# Editing a minibinder against an IPExxxVDY family protein

The target is an IPExxxVDY family protein from Capnocytophaga.

Target sequence: MALLKLNKNELINYQLIGIETPLPDYKLAYKLNQKLHIQLAKHKDYEPLIATNHQYHSYYTWQDPATDLKWHCISNKMLIEGTPNQLFGIEYLIDKYKTIDYFLKIDTLDTDLCNANTIMQQLMPLKCKIIDPNKLNLKHNYIFQEC

Starting binder: MSEEVEEKIQAMAKKIIAYFESDDDDEEEFEEVLSEIIELFKENPEEREAVKESLEKILIEYDPAMEEILDEAILRLEREQ

Modelled complex:
Amino acid sequence: MALLKLNKNELINYQLIGIETPLPDYKLAYKLNQKLHIQLAKHKDYEPLIATNHQYHSYYTWQDPATDLKWHCISNKMLIEGTPNQLFGIEYLIDKYKTIDYFLKIDTLDTDLCNANTIMQQLMPLKCKIIDPNKLNLKHNYIFQEC
Amino acid sequence: MSEEVEEKIQAMAKKIIAYFESDDDDEEEFEEVLSEIIELFKENPEEREAVKESLEKILIEYDPAMEEILDEAILRLEREQ
Repeated sequence: MALLKLNKNELINYQLIGIETPLPDYKLAYKLNQKLHIQLAKHKDYEPLIATNHQYHSYYTWQDPATDLKWHCISNKMLIEGTPNQLFGIEYLIDKYKTIDYFLKIDTLDTDLCNANTIMQQLMPLKCKIIDPNKLNLKHNYIFQEC
Repeated sequence: MSEEVEEKIQAMAKKIIAYFESDDDDEEEFEEVLSEIIELFKENPEEREAVKESLEKILIEYDPAMEEILDEAILRLEREQ
């Protein structure tokens, strides 16, 4: 029996917001928790996403026990060992969006349950934009599925 | 634990919360807060786990994102030894 592969509709079951901020991950997670009344905490076991010299893209997550809705905050940028003229380079989770520092991913398409536009208003004055997951390539959709 | 140590724990928790509530990305302030947490642990070496647990309980009840600063403080203290 062949394994059933996920089609694009099954891969895209989430809303995505890009955040541009100089805040470090732990301060952003705190700010998101306070503004959105959620409980993001650093995830300790996400090695499958990215591991380079024991470094990972920062990942905070929380599953709301009342709704089963899962929230994710994932860094787009990670410092890595650089070129001979530069000690460090930058690895992007999604290199199409190099100006985005973090992704806020919400695992629902139900806008009555959670609406990305409302979230962006709640997050002001943080610089945010909605990202359409349909404009990501399949490889990137698989990355966000593993969250 | 003594009342004096518990007062220091409460004062430290308030300082950590104030740091996280700041909108500034101030690396120097982060290092100062870490140093003060480490000093609190050093002042109470026989009770370090109890101090850590008490402080952790206050912080996680307030916001679980704050747990990271305690983990970093412990990691640094272990490196000094």

Every effect reported here rests on a computer model's assessment of the interface, so structures and outcomes alike are predicted, not measured.

## Trial 1: F20E/S22P/D23S

With F20E/S22P/D23S, the binder is predicted to hold the target far more loosely than the current lead, which is the starting design. Binder F20, in helix 1, originally rests against target Y26 and Y30. In the following loop, S22 makes a backbone hydrogen bond to target K27, and D23 grazes target K31. The variant has no reliable placement. Putting a charge against two aromatic rings could be costly, as could stiffening the loop with proline.

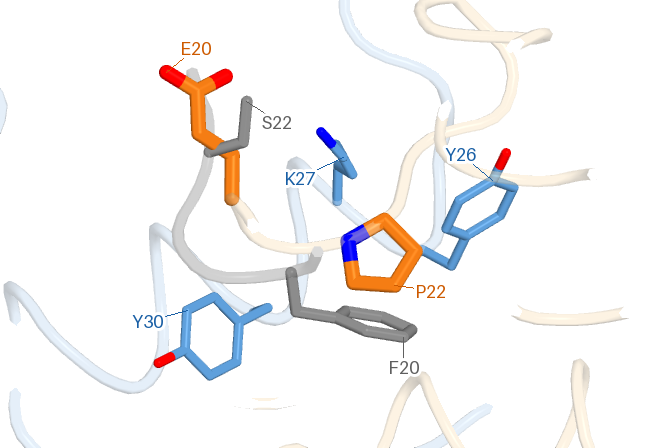
F20E/S22P overlaid on the earlier pose near target Y26, K27 and Y30, with old side chains gray, new ones orange and target residues blue. Throughout, dashed lines are the polar contacts of just the one model drawn; the text counts only contacts that most of the models share.

## Trial 2: F30L/D63V

If the binder acquires F30L/D63V, the complex is expected to be much less stable. Binder F30, in helix 2, contacts target Y26. D63, just before helix 4, lies against target Y30 and hydrogen-bonds to target N33 and Q34. Valine's side chain cannot make those bonds, and leucine lacks a ring. Either loss might explain why no convincing pose emerges.

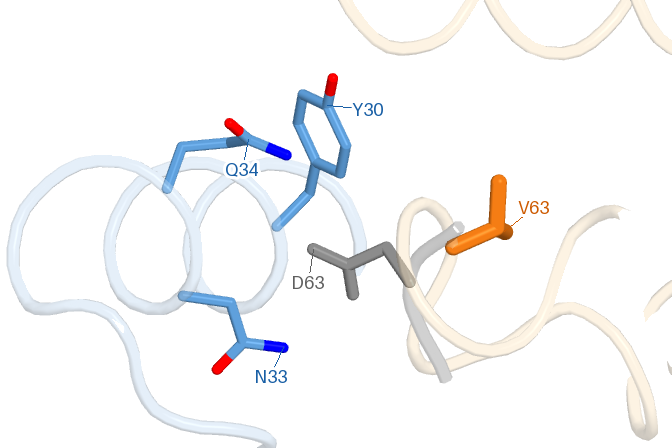
D63V beside target Y30, N33 and Q34.

## Trial 3: D26S/E72D

Here the binder carries D26S/E72D and falls far short of the current lead in predicted binding. Neither D26, in the first loop, nor E72, in helix 4, touches the target consistently, so the contacts don't explain why the variant loses a dependable pose.

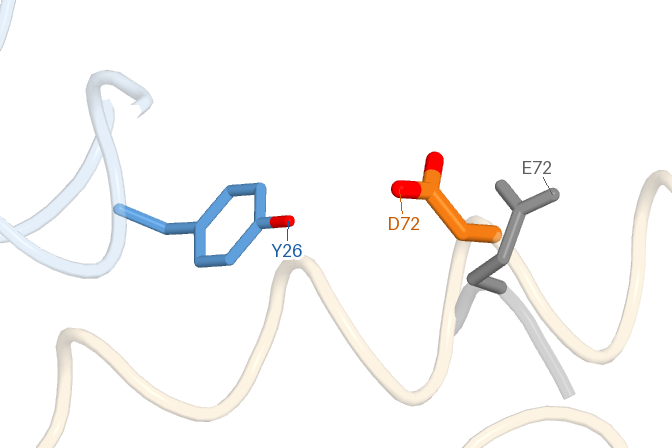
E72D near target Y26.

## Trial 4: E49R

The E49R variant's predicted affinity is about unchanged. This helix 3 position has no lasting contact with the target as either glutamate or arginine, which probably makes the charge reversal easy to absorb. The edit is not kept.

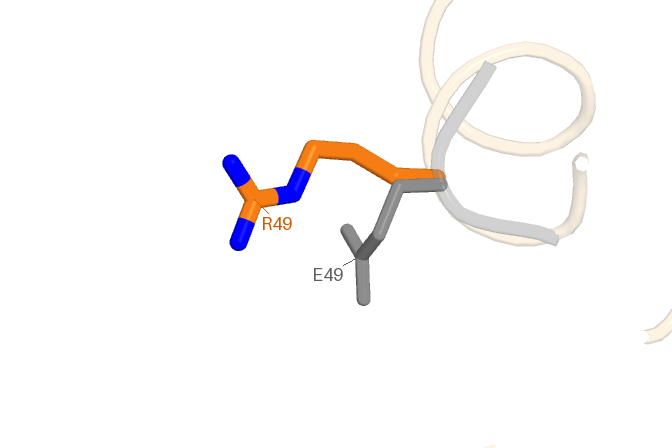
E49R with the old binder overlaid on the new pose and no target residue close enough to draw.

## Trial 5: S22R/D25N/P64L

The effect of S22R/D25N/P64L on predicted binding is a steep drop. In the current lead, binder S22 makes its backbone bond to target K27, D25 leans on target P24, and P64 starts helix 4 against target Q39 and A41. The variant cannot be placed with confidence. Losing proline's compact, rigid ring may hurt, but the loop edits could equally be responsible.

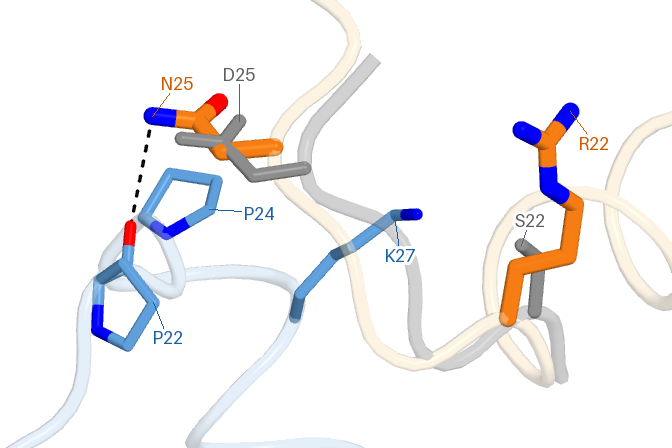
D25N/S22R near target P22, P24 and K27.

## Trial 6: E21K/D25K

With E21K/D25K, the result is a far looser predicted binder, with no settled pose. Binder E21, at the end of helix 1, originally contacts and hydrogen-bonds to target Y30, while D25 sits on target P24. Both edits turn negative charge positive in the neighborhood of target K27, so repulsion is a plausible cause.

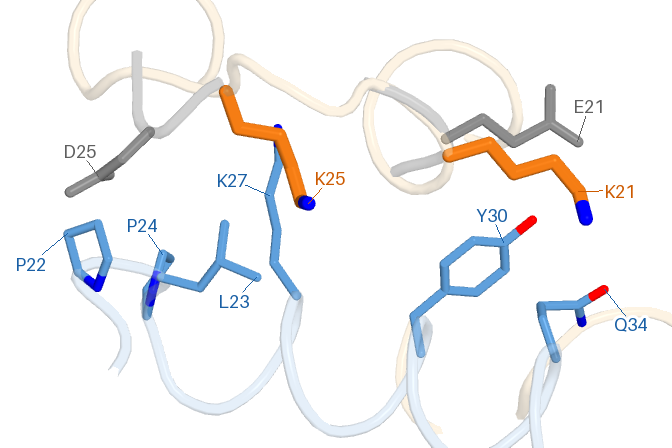
E21K/D25K overlaid on the earlier pose near target P24, K27 and Y30.

## Trial 7: E78K

Give the binder E78K, and the modelled complex is about as stable as before. The position lies late in helix 4 and makes no persistent target contact with either charge. The current lead stays as it is.

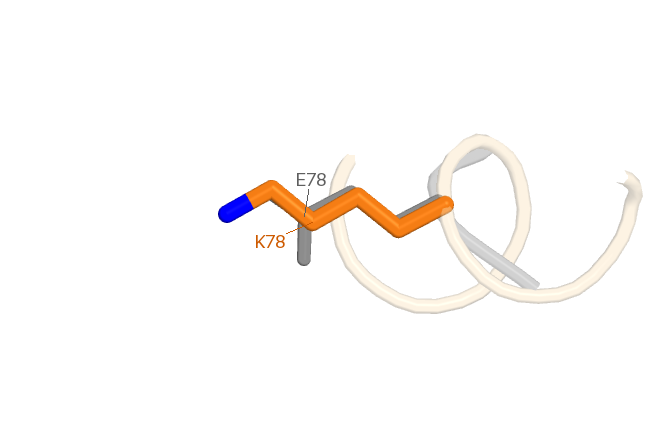
E78K with the old binder overlaid on the new pose and no target residue within drawing range.

## Trial 8: S22Y/D24R

Carrying S22Y/D24R, the binder is predicted to underperform the current lead by a wide margin. Both loop residues originally make backbone hydrogen bonds to target K27, and the variant finds no trustworthy pose. Such bonds depend on loop shape, which bulkier side chains might disturb. Arginine also brings positive charge toward the target lysine.

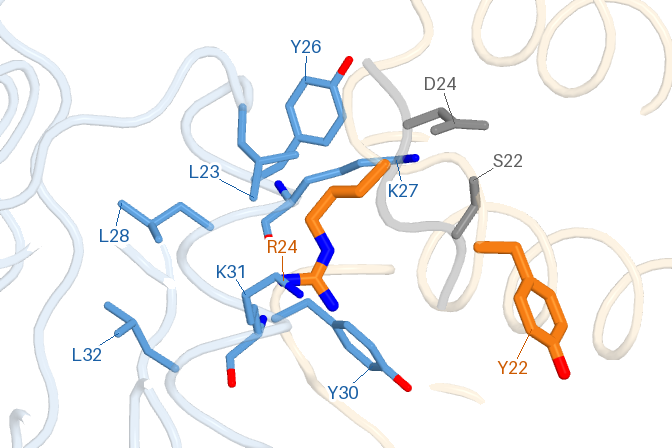
S22Y/D24R overlaid on the earlier pose near target Y26, K27 and K31.

## Trial 9: D63N/A65P/E68Y

The D63N/A65P/E68Y variant's computed affinity falls sharply, and its placement becomes uncertain. In the current lead, binder D63 bonds to target N33 and Q34, A65 nestles against target A29 and Y30, and E68 forms a salt bridge with target K42. Asparagine and tyrosine each remove a charge, while a second proline after P64 could distort the start of helix 4. This trial can't separate those effects.

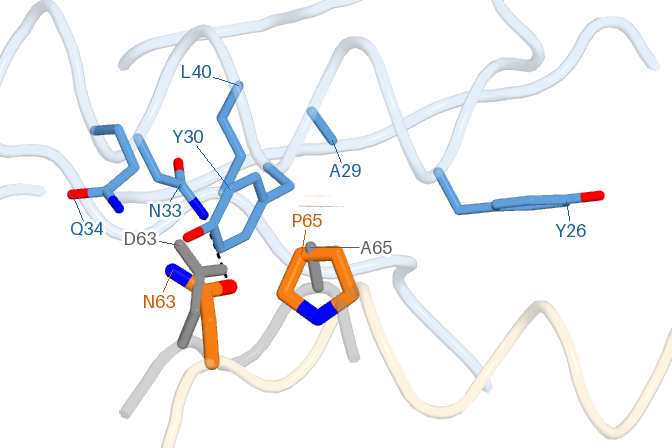
A65P/D63N among target A29, Y30, N33, Q34 and L40.

## Trial 10: D71E

D71E has little effect on predicted binding. Binder D71, in helix 4, forms a salt bridge with target K44, whereas the longer glutamate only brushes that lysine. The bridge therefore seems to contribute little here. The edit is not carried forward.

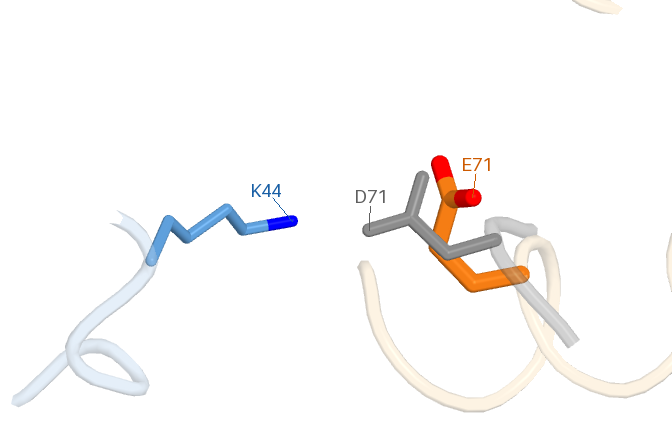
D71E next to target K44.

## Trial 11: Y19W/S22F/D24Q

With Y19W/S22F/D24Q, the binder is modelled as much looser than the current lead. Binder Y19, in helix 1, originally lies against target Y26 and K27, and all three edited residues make backbone bonds to K27. No clear pose survives. The larger rings may crowd this turn, though no single edit can be blamed.

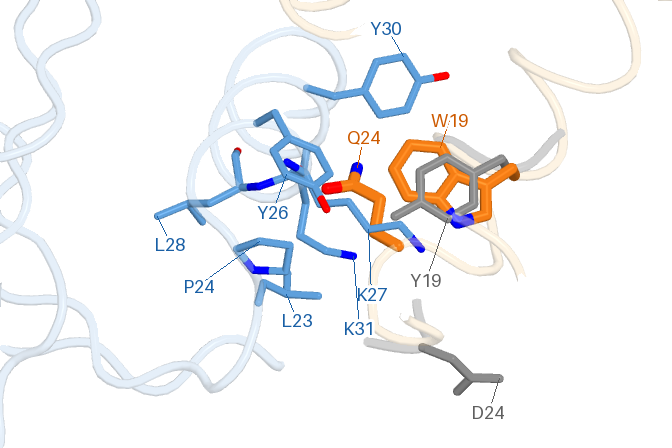
D24Q/Y19W overlaid on the earlier pose near target P24, Y26 and K27.

## Trial 12: F20Y/D24A/D71E

If the binder takes on F20Y/D24A/D71E, predicted stability stays about level. Binder Y20 covers target Y26 and Y30 as phenylalanine does, A24 keeps the backbone bond to target K27, and E71 this time bridges to target K44. This suggests that either ring serves at 20 and that the acid at 24 is dispensable. None of these edits is kept.

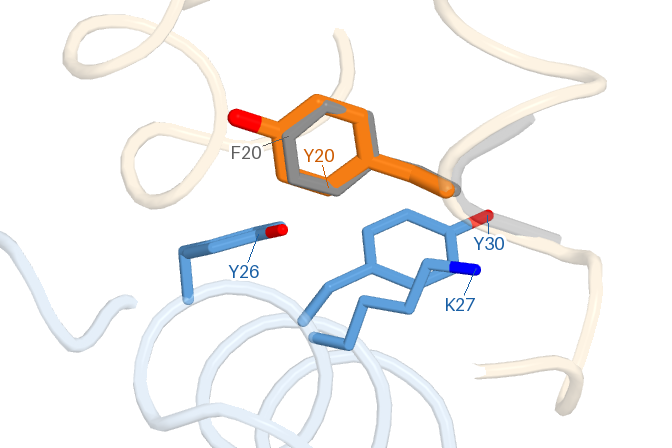
F20Y against target Y26, K27 and Y30.

## Trial 13: Y19Q/D25T/E68R

Here the binder carries Y19Q/D25T/E68R and outperforms the current lead in predicted binding. Binder Q19 only skims target K27, giving up tyrosine's packing, and T25 contacts target L23 in place of P24. R68 lies against target Y26 and K42, replacing a salt bridge with two nearby positive charges.

Elsewhere, binder D71 loses its bridge to target K44, while A65 gains a backbone-to-backbone hydrogen bond with target L40. Better seating of helix 4 may outweigh the lost bridges, but the credit belongs to the set. All three edits go into the new current lead.

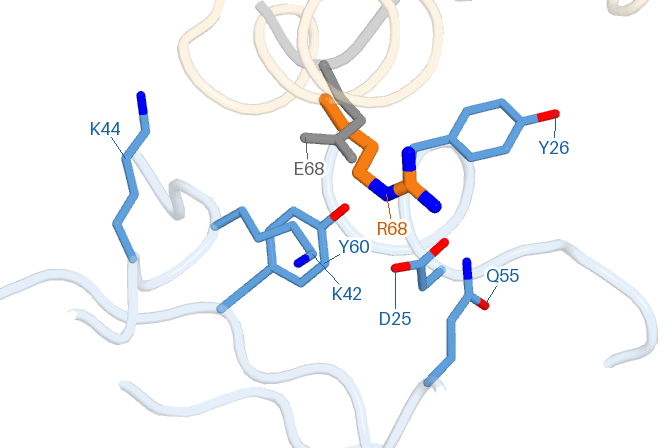
E68R near target Y26, K42, K44 and Y60.

## Trial 14: D63Y/L75M

The D63Y/L75M variant's predicted affinity drops a long way, with no credible pose. Binder L75, in helix 4, has no regular target contact, so suspicion falls on position 63. A bulky tyrosine is unlikely to reproduce aspartate's short hydrogen bonds to target N33 and Q34. Valine and asparagine at 63 also appear in much weaker predicted binders, though always alongside other edits.

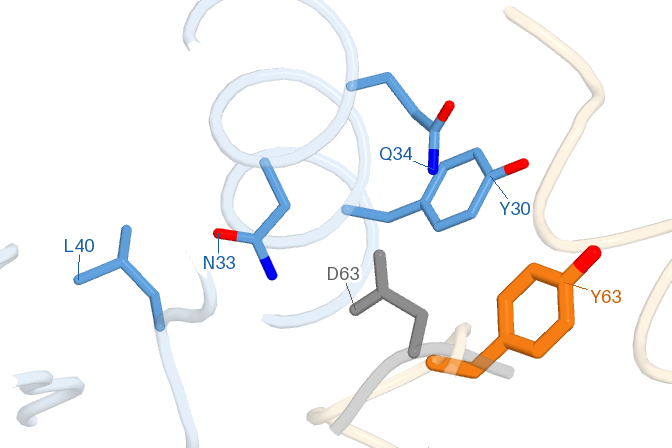
D63Y beside target Y30, N33, Q34 and L40.

## Trial 15: K52Y/E78K

The effect of K52Y/E78K is an improvement in predicted binding. Neither position 52, in helix 3, nor position 78 touches the target steadily before or after. Binder E21 picks up a hydrogen bond to target Y30, but the contacts offer no direct explanation. E78K alone is neutral in the starting design, which hints at K52Y without isolating it. Both edits join the current lead.

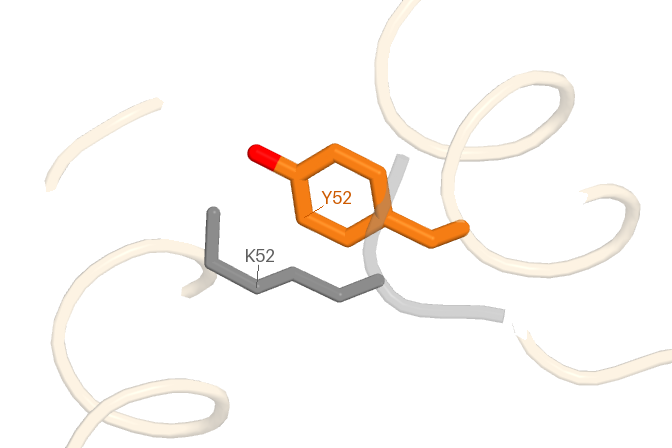
K52Y, with no target residue near enough to draw.

## Trial 16: R68G

With R68G, the binder is predicted to be tighter than the current lead. Binder R68 presses against target Y26 and K42, whereas glycine only just reaches them and target Y60. Removing the side chain ends the like-charge encounter with K42 and may let helix 4 settle closer, despite glycine's usual cost to a helix.

Binder F20 and F30 gain packing against target K27, and F20 adds a backbone bond to it. Meanwhile, Q19 loses its backbone bond to K27, and E21 loses its hold on target Y30. The edit is kept.

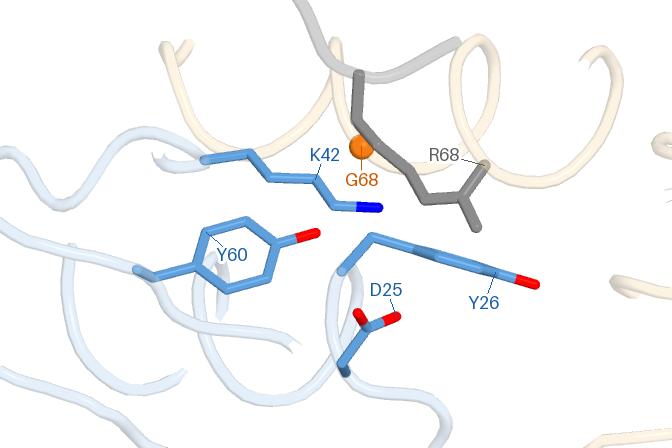
R68G near target D25, Y26, K42 and Y60.

## What the predictions favor against this target

The best design combines Y19Q/D25T/K52Y/E68G/E78K. It has a confidently modelled interface and is predicted to bind far better than the start.

Final binder: MSEEVEEKIQAMAKKIIAQFESDDTDEEEFEEVLSEIIELFKENPEEREAVYESLEKILIEYDPAMEGILDEAILRLKREQ

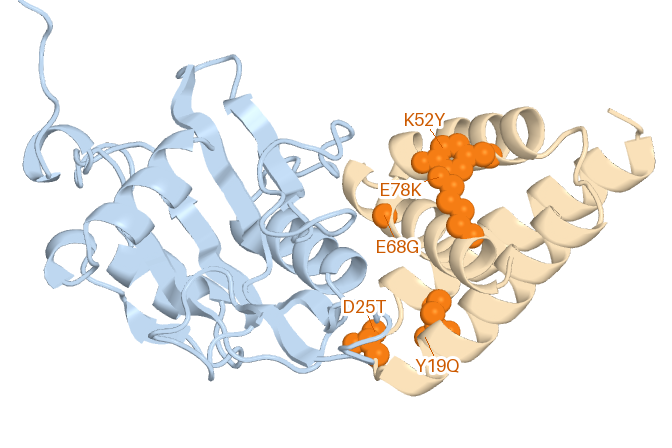
The final complex, with the target pale blue, the binder pale orange and side chains that differ from the start as orange spheres.

The predictions favor largely nonpolar cover for target Y26 and Y30. Binder F20 spans both, and tyrosine appears acceptable there too. Binder F30, I69 and E72 surround target Y26, while A65 and M66 meet target Y30.

The start of helix 4 appears to suit compact residues. Binder D63 supplies a short, acidic hydrogen-bond partner for target N33 and Q34, P64 fits against target Q39, L40 and A41, and A65 bonds to the L40 backbone. At binder position 68, glycine is favored over arginine, and the original salt bridge to target K42 is unnecessary.

Target K44 ends up with salt bridges from binder E67 and D71 and a hydrogen bond from Y52. Acids suit that spot, although the bridge from 71 comes and goes without tracking predicted affinity.

The changes to avoid are replacing binder D63 or S22, putting a charge at 20, and adding bulk or positive charge to the loop facing target K27. These cautions all come from combined edits, so they are firmer about regions than about single residues.